# Mutating a minibinder against CyaY

The target is the iron-sulfur cluster assembly protein CyaY from unclassified Gammaproteobacteria.

Target sequence: MIGSKDLSTNSDERWYNSHVDTLLMLIEDRFDDLEEDIDVDGANGQLTLTFSDRSQMVISRQPVQQEIWVAAKSGGFHLKWHTDHWSCAVTGERFSALLNRILGEQAGLKFDVFNPEDGL

Starting binder: SEERVEEIVKEFAQEMQKLYAVAGDSSEKEKVELMKKGIRQFLKEIDLPELSEEGKKRILEEAEKLESEEQFRELVKLFEKLLKEN

Folding the sequences together gives this model.
């Protein structure tokens, strides 16, 4: 099993927590830069985005599996770390692509907010 | 361990409640169906050696009957019980 080197052992919990903290701050800061009125609430180590139609996207930790979890109108998605990015095995999407898709579906955005270069 | 079981149950409950909530102005039926989808996905994707195949089948059966948040709370109690019987 080589595919989870960065999170490969029970000693990696510290890395997971620090990395996800940094990621969530990056995501939240990106929304602060947008002109669109998207409400972002960060509490208890998760982000809740509320859109104009009152639908939401929730990005949270899943520490038992050392994953990130995303809840959206299209479903729940589990992200796993792969060397240099997070991806969803079920959909085949990088985290950045998943986030952009949900934003298009629920906020009507016609541009990408996140890019692979963000480390997502 | 008992800490692991507590965390799994917490994650289960929180994820389904959040899926229910994120739908916004969707109908109650659509919200419950999203929650059921989340339960099916959780049991399929999360490594749960504490839950027997029989226990998993029982949780899935009860999940398909869900119509309300109150019924979901009873399902969470059943889930916790089955994990602890392990």

All structures and binding effects here are computed rather than measured.

## Mutant 1

Do the binder mutations E to A at position 11 and I to M at position 46 give the target a stronger predicted partner than the template (the best design so far, initially the starting binder)?

Result: Yes, a stronger one. In helix 1, A11 gives up most of the packing against target Q62. In a loop, where isoleucine only grazed target Q65 and H78, M46 packs against both, plus Q62 and V64. Methionine's flexible reach may explain this. Binder D47 also gains a backbone hydrogen bond to target Q65. This mutant becomes the template.

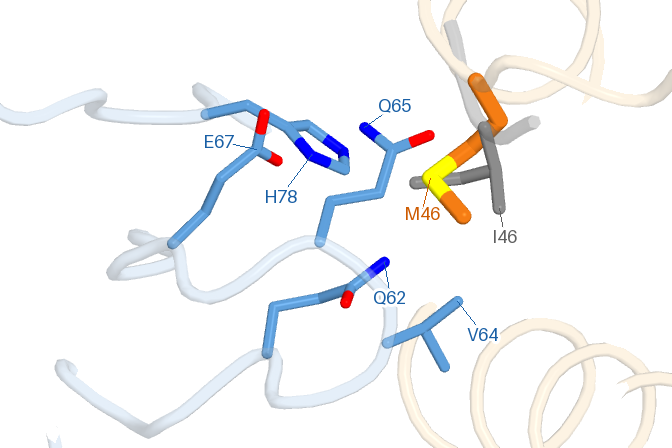
I to M at position 46 near target Q62, V64, Q65 and H78, with the old side chain gray, the new orange and target residues blue. Only one of the repeated predictions is pictured each time, with dashes for its possible hydrogen bonds; the text counts only contacts that most of the models share.

## Mutant 2

Does predicted affinity rise or fall with A to L at position 11 and D to G at position 47?

Result: It falls, so the template stays. L11 packs against target Q62, but G47 loses the bond to target Q65, and binder M46 leaves target Q62, V64 and H78. Glycine may loosen the loop, or leucine may crowd it.

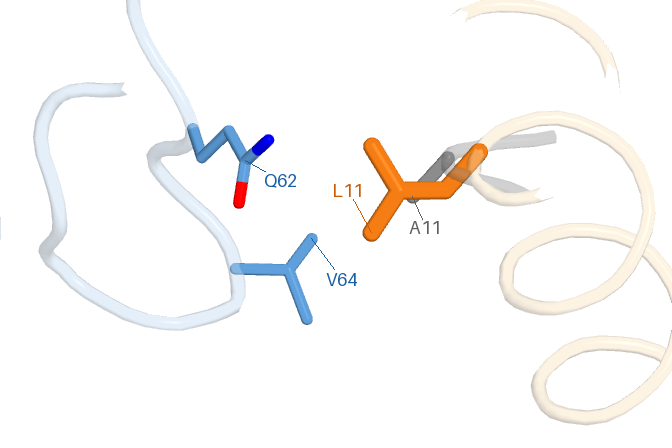
A to L at position 11, near target Q62 and V64.

## Mutant 3

G to N at position 24 with D to S at position 47: good idea or bad for binding?

Result: Neither; predicted binding holds steady, and the template stays. Loop residue N24 remains peripheral, and S47 keeps the backbone bond to target Q65, which needs no particular side chain. Binder D25 switches its salt bridge from target R54 to K73.

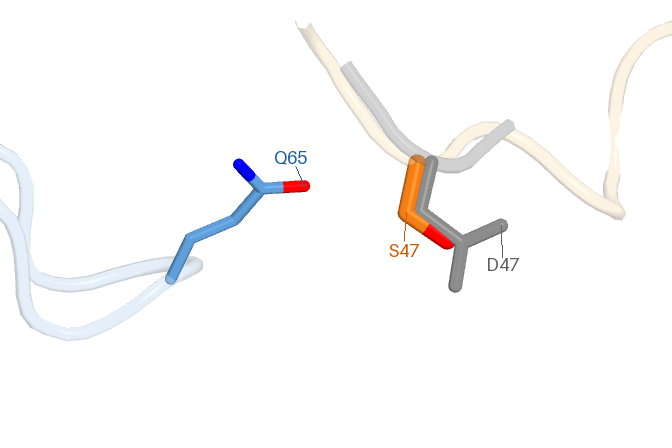
D to S at position 47, near target Q65.

## Mutant 4

Are K to R at position 18 and D to Y at position 25 beneficial, detrimental or neutral?

Result: Neutral in the prediction; neither is kept. In helix 1, R18 preserves lysine's hydrogen bonds to target Q46 and S60 while shifting its packing from W69 to V58. Loop residue Y25 loses the salt bridge to target R54 but packs against D53 and R54, perhaps compensating.

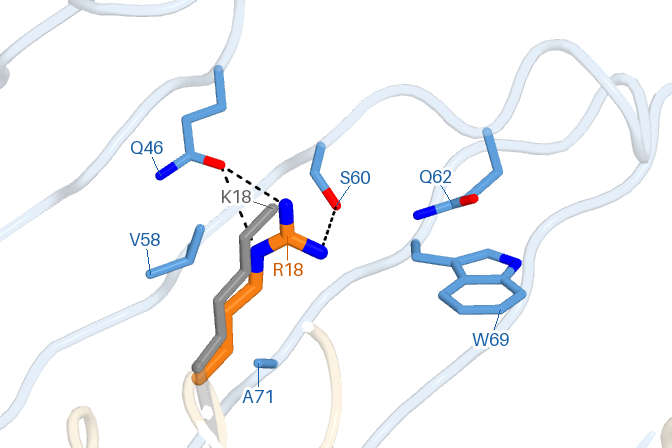
K to R at position 18, near target Q46, V58, S60 and W69.

## Mutant 5

Do K to H at position 37 and D to S at position 47 make a stronger predicted partner?

Result: No, a far weaker one, which is dropped. In helix 2, lysine bonded to the backbone of target S74 and packed against G75; the shorter H37 hardly reaches either. S47 trades target Q65 for M1, and binder M46 loses much of its packing. Mutant 3 tolerated S47, so histidine is the likelier cause.

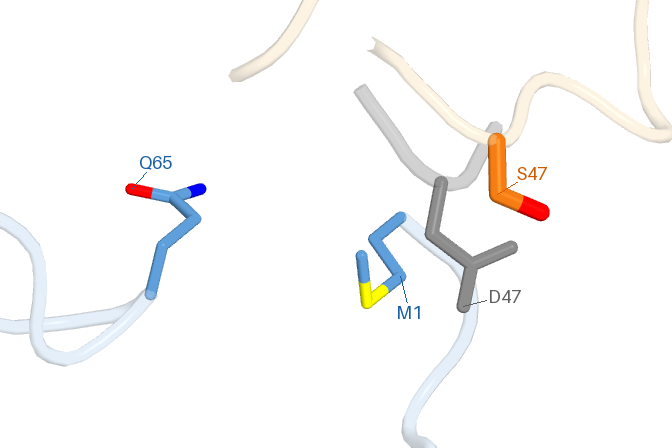
D to S at position 47, with target M1 and Q65.

## Mutant 6

Is affinity gained or lost with K to N at position 18 and E to K at position 69?

Result: Predicted affinity is gained, making this the template. N18 gives up hydrogen bonds to target Q46 and S60 but packs against V58 and W69. Binder position 69, in helix 4, makes no lasting contact either way. Binder V22 gains packing against target M57, and binder E45 bonds to target H78. A shorter residue at 18 may let the helix settle, though neither mutation is tested alone.

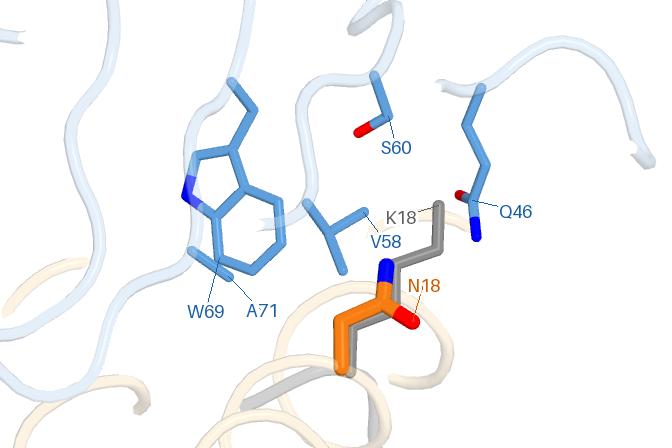
K to N at position 18, near target Q46, V58, S60 and W69.

## Mutant 7

A to L at position 23 with L to H at position 34: good idea or bad?

Result: Good; predicted affinity rises, and both enter the template. In helix 1, L23 packs against target K73, which alanine only brushed, plausibly covering the lysine's nonpolar stem. In helix 2, H34 keeps leucine's K73 packing and adds a hydrogen bond to the backbone of target A72. Binder Q14 and N18 gain bonds to target Q46, while binder K37 loses its bond to target S74.

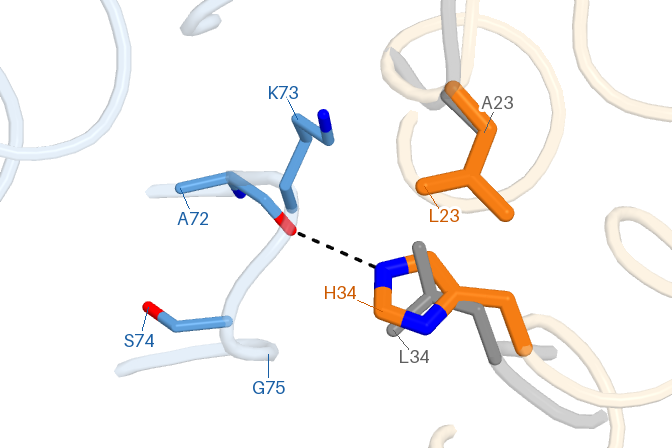
A to L at position 23 and L to H at position 34, near target A72 and K73.

## Mutant 8

Which label fits F to Y at position 42 and M to E at position 46: beneficial, detrimental or neutral?

Result: Neutral, as computed; the template stays. In helix 2, Y42 newly reaches target W69. E46 exchanges packing on target Q65 for packing and a hydrogen bond with H78, but sits near the like-charged E67. These effects may cancel.

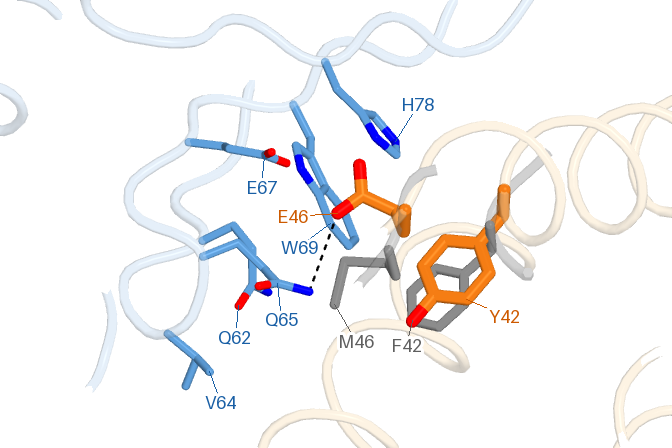
F to Y at position 42 and M to E at position 46, near target Q65, E67, W69 and H78.

## Mutant 9

Do L to Q at position 19 and E to Y at position 45 give a stronger predicted partner?

Result: No, an equivalent one, which is not kept. In helix 1, Q19 retains contact with target A71 but loses G75. In helix 2, Y45 replaces the hydrogen bond to target H78 with a backbone bond to Q65 and packing against V90, apparently an even trade.

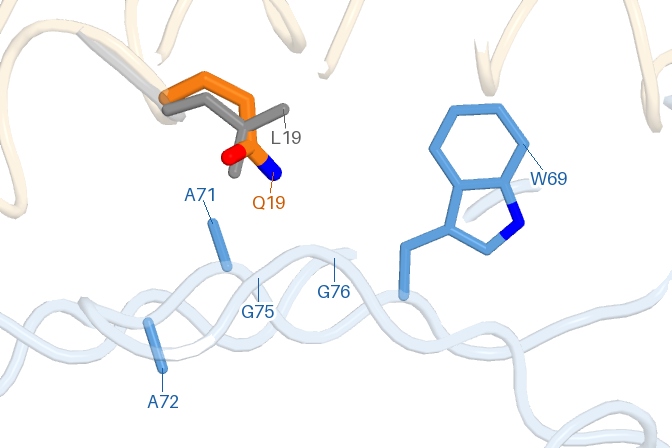
L to Q at position 19, near target A71 and G75.

## Mutant 10

Does affinity rise or fall with V to M at position 22 and E to V at position 45?

Result: It falls sharply in the prediction, so both are dropped. In helix 1, M22 keeps valine's backbone bond to target Q56 and its packing against Q56, A71 and A72. V45 trades the bond to target H78 for V90 packing, and binder N18 loses target Q46. The contacts do not explain so large a drop. Mutant 9 tolerated losing that H78 bond, so methionine's bulk is a suspect.

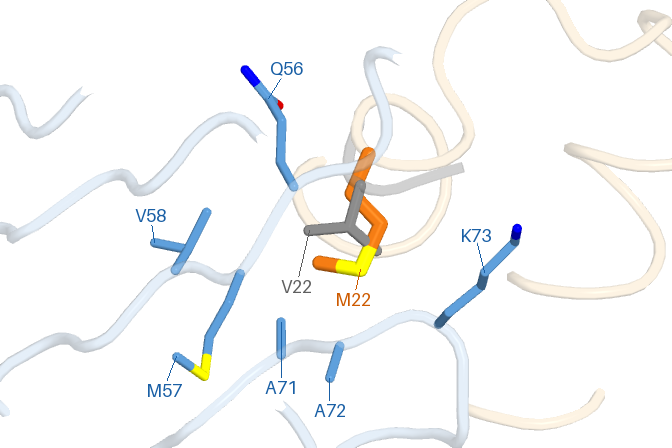
V to M at position 22, near target Q56, A71 and A72.

## Mutant 11

Q to K at position 14 with N to I at position 18: good idea or bad?

Result: Neither; modelled binding holds, and the template stays. Both helix 1 positions lose their hydrogen bonds to target Q46. Perhaps in compensation, K14 bonds to target S60, and the nonpolar I18 packs against target W69 as well as V58.

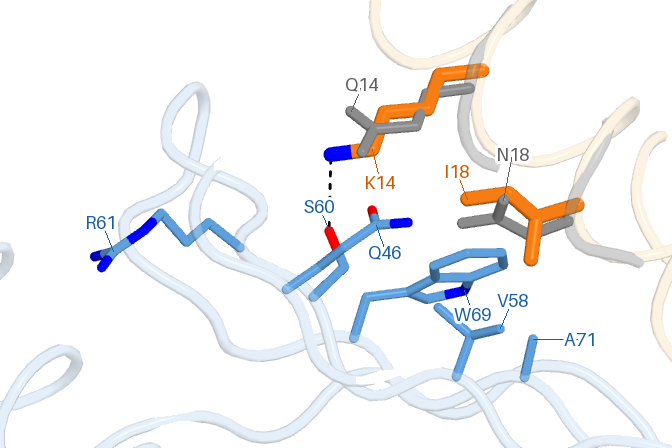
Q to K at position 14 and N to I at position 18, near target Q46, V58, S60 and W69.

## Mutant 12

Are L to R at position 23 and Q to E at position 41 beneficial, detrimental or neutral?

Result: Predicted to be neutral; neither is kept. R23 still packs against target K73 despite their like charges, probably through its long stem. In helix 2, E41 lacks glutamine's hydrogen-bond donor and loses the backbone of target G76. Binder H34 and K37 gain bonds to the target backbone at K73 and S74, respectively.

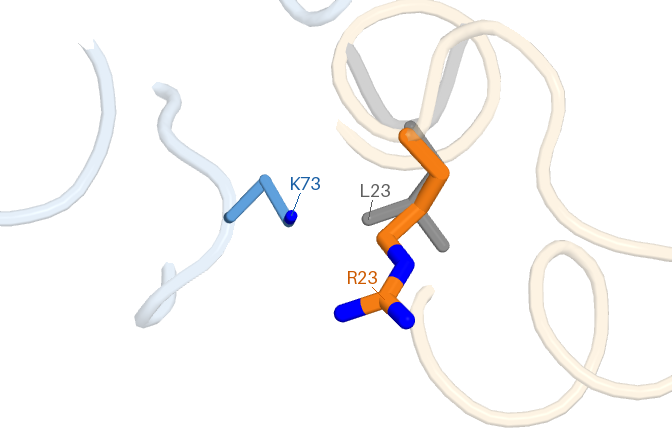
L to R at position 23, beside target K73.

## Mutant 13

Do A to G at position 21 and V to E at position 22 make a stronger predicted partner?

Result: No, a far weaker one, which is dropped. No reliable bound arrangement emerges, so the new contacts are unknown. Glutamate may bury a charge where valine fitted against target Q56, A71 and A72. Glycine, replacing an alanine that only skimmed target Q56, may also destabilize helix 1.

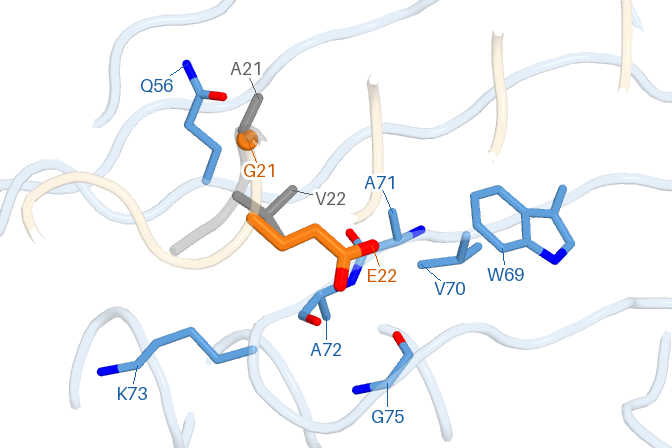
A to G at position 21 and V to E at position 22, overlaid on the template's pose near target Q56, A71 and A72.

## Mutant 14

Is affinity gained or lost with N to I at position 18 and M to N at position 46?

Result: Predicted affinity is lost, and the template stays. I18 again trades the bond to target Q46 for W69 packing, while N46 loses methionine's contact with target Q65. Mutant 11 tolerated I18, which points to the shorter N46, although K14 may have compensated there.

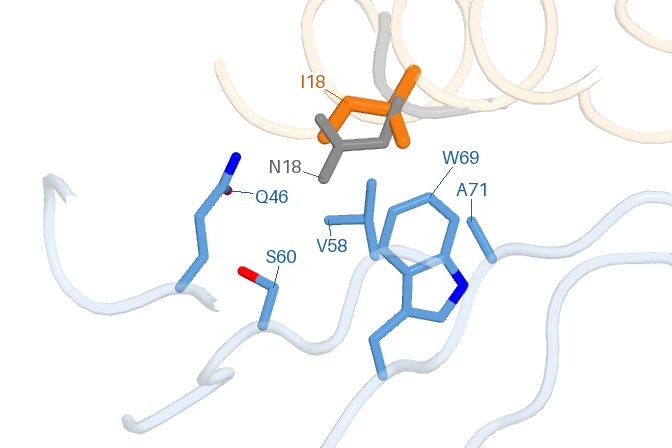
N to I at position 18, near target Q46, V58 and W69.

## Mutant 15

Q to M at position 41 with D to E at position 47: good idea or bad?

Result: Neither; computed binding is steady, so the template stays. M41 loses the hydrogen bond to target G76, and E47 loses the one to target Q65. Both bonds appear dispensable.

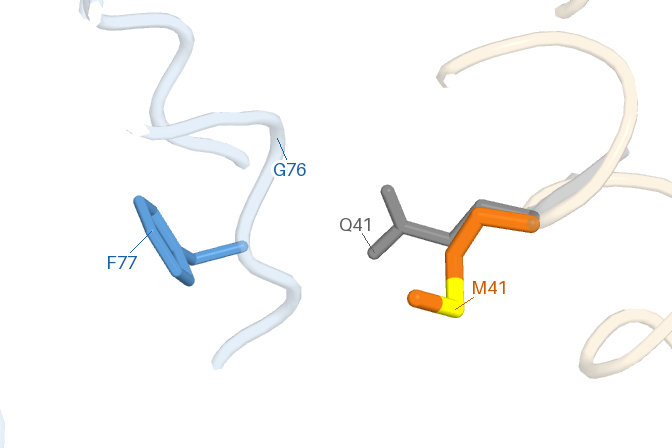
Q to M at position 41, near target G76 and F77.

## Mutant 16

Which label fits L to A at position 23 and D to S at position 47: beneficial, detrimental or neutral?

Result: Detrimental in the prediction; both are dropped. A23 only grazes target S55 and K73, and S47 loses target Q65. Mutant 15 tolerated the latter loss, so the missing K73 packing probably matters more.

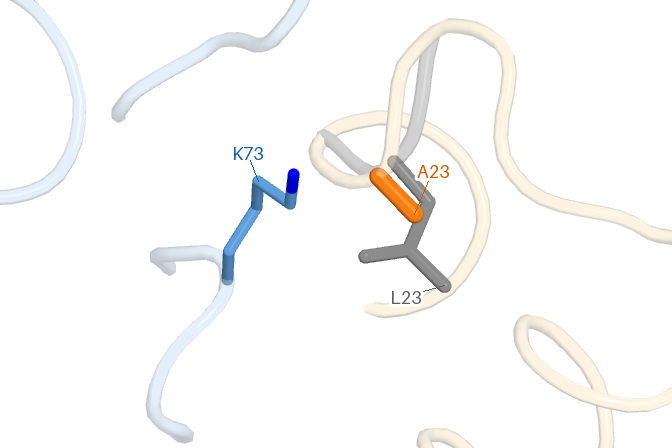
L to A at position 23, beside target K73.

## Mutant 17

Do E to V at position 15 and D to E at position 25 give a stronger predicted partner?

Result: No, an equivalent one, so the template stays. In helix 1, V15 keeps the packing against target W69 but cannot hydrogen bond to H78. E25 keeps the negative charge, and with it the salt bridge to target R54.

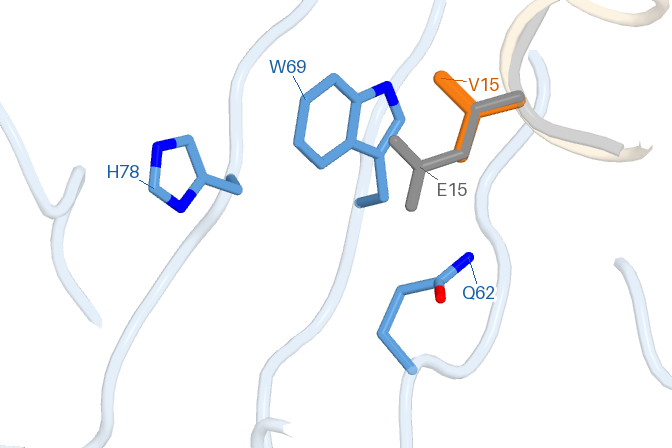
E to V at position 15, near target W69 and H78.

## Mutant 18

Does affinity rise or fall with E to F at position 7 and N to D at position 18?

Result: Neither is predicted, and the template stays. In helix 1, F7 makes less contact with target V64 than glutamate did. D18 keeps target V58 and exchanges the Q46 bond for packing and a hydrogen bond with W69, whose ring NH can donate to a carboxylate.

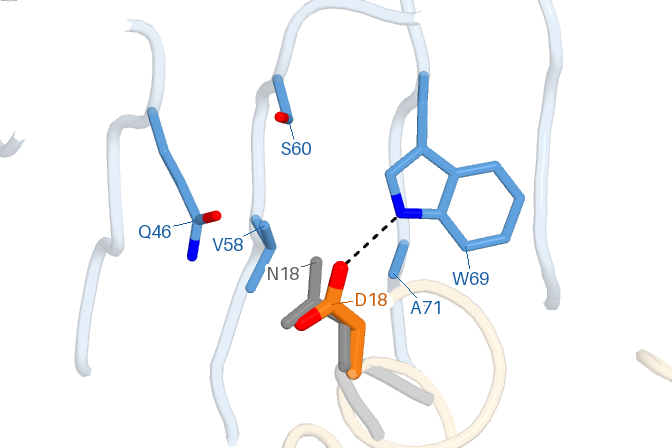
N to D at position 18, near target Q46, V58 and W69.

## What the target wants

The best design is mutant 7, predicted to bind far better than the start, with a confidently modelled interface. It carries the mutations to A11, N18, L23, H34, M46 and K69.

Final binder: SEERVEEIVKAFAQEMQNLYAVLGDSSEKEKVEHMKKGIRQFLKEMDLPELSEEGKKRILEEAEKLESKEQFRELVKLFEKLLKEN

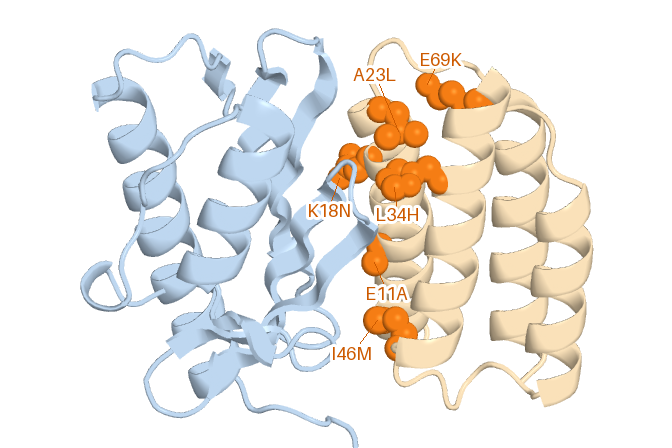
The final complex, with the target pale blue, the binder pale orange and side chains that differ from the start as orange spheres.

Because the mutations come in pairs, single-position preferences are inferences. The predictions favor a compact, nonpolar V22 against target Q56, A71 and A72. They also favor covering target K73 with a sizeable side chain at binder position 23, alongside H34, which bonds to the target backbone.

Binder position 46 appears to need reach toward target Q65 or H78, which methionine or glutamate supplies. Position 18, over target V58 and W69, does well with asparagine and tolerates isoleucine or aspartate in the pairings tried. Individual polar contacts from binder positions 14, 15, 25, 41 and 47 look replaceable.

The predictions disfavor mutants with methionine or glutamate at 22, alanine at 23, histidine at 37 or asparagine at 46, as well as the pairings of L11 with G47, G21 with E22, and M22 with V45.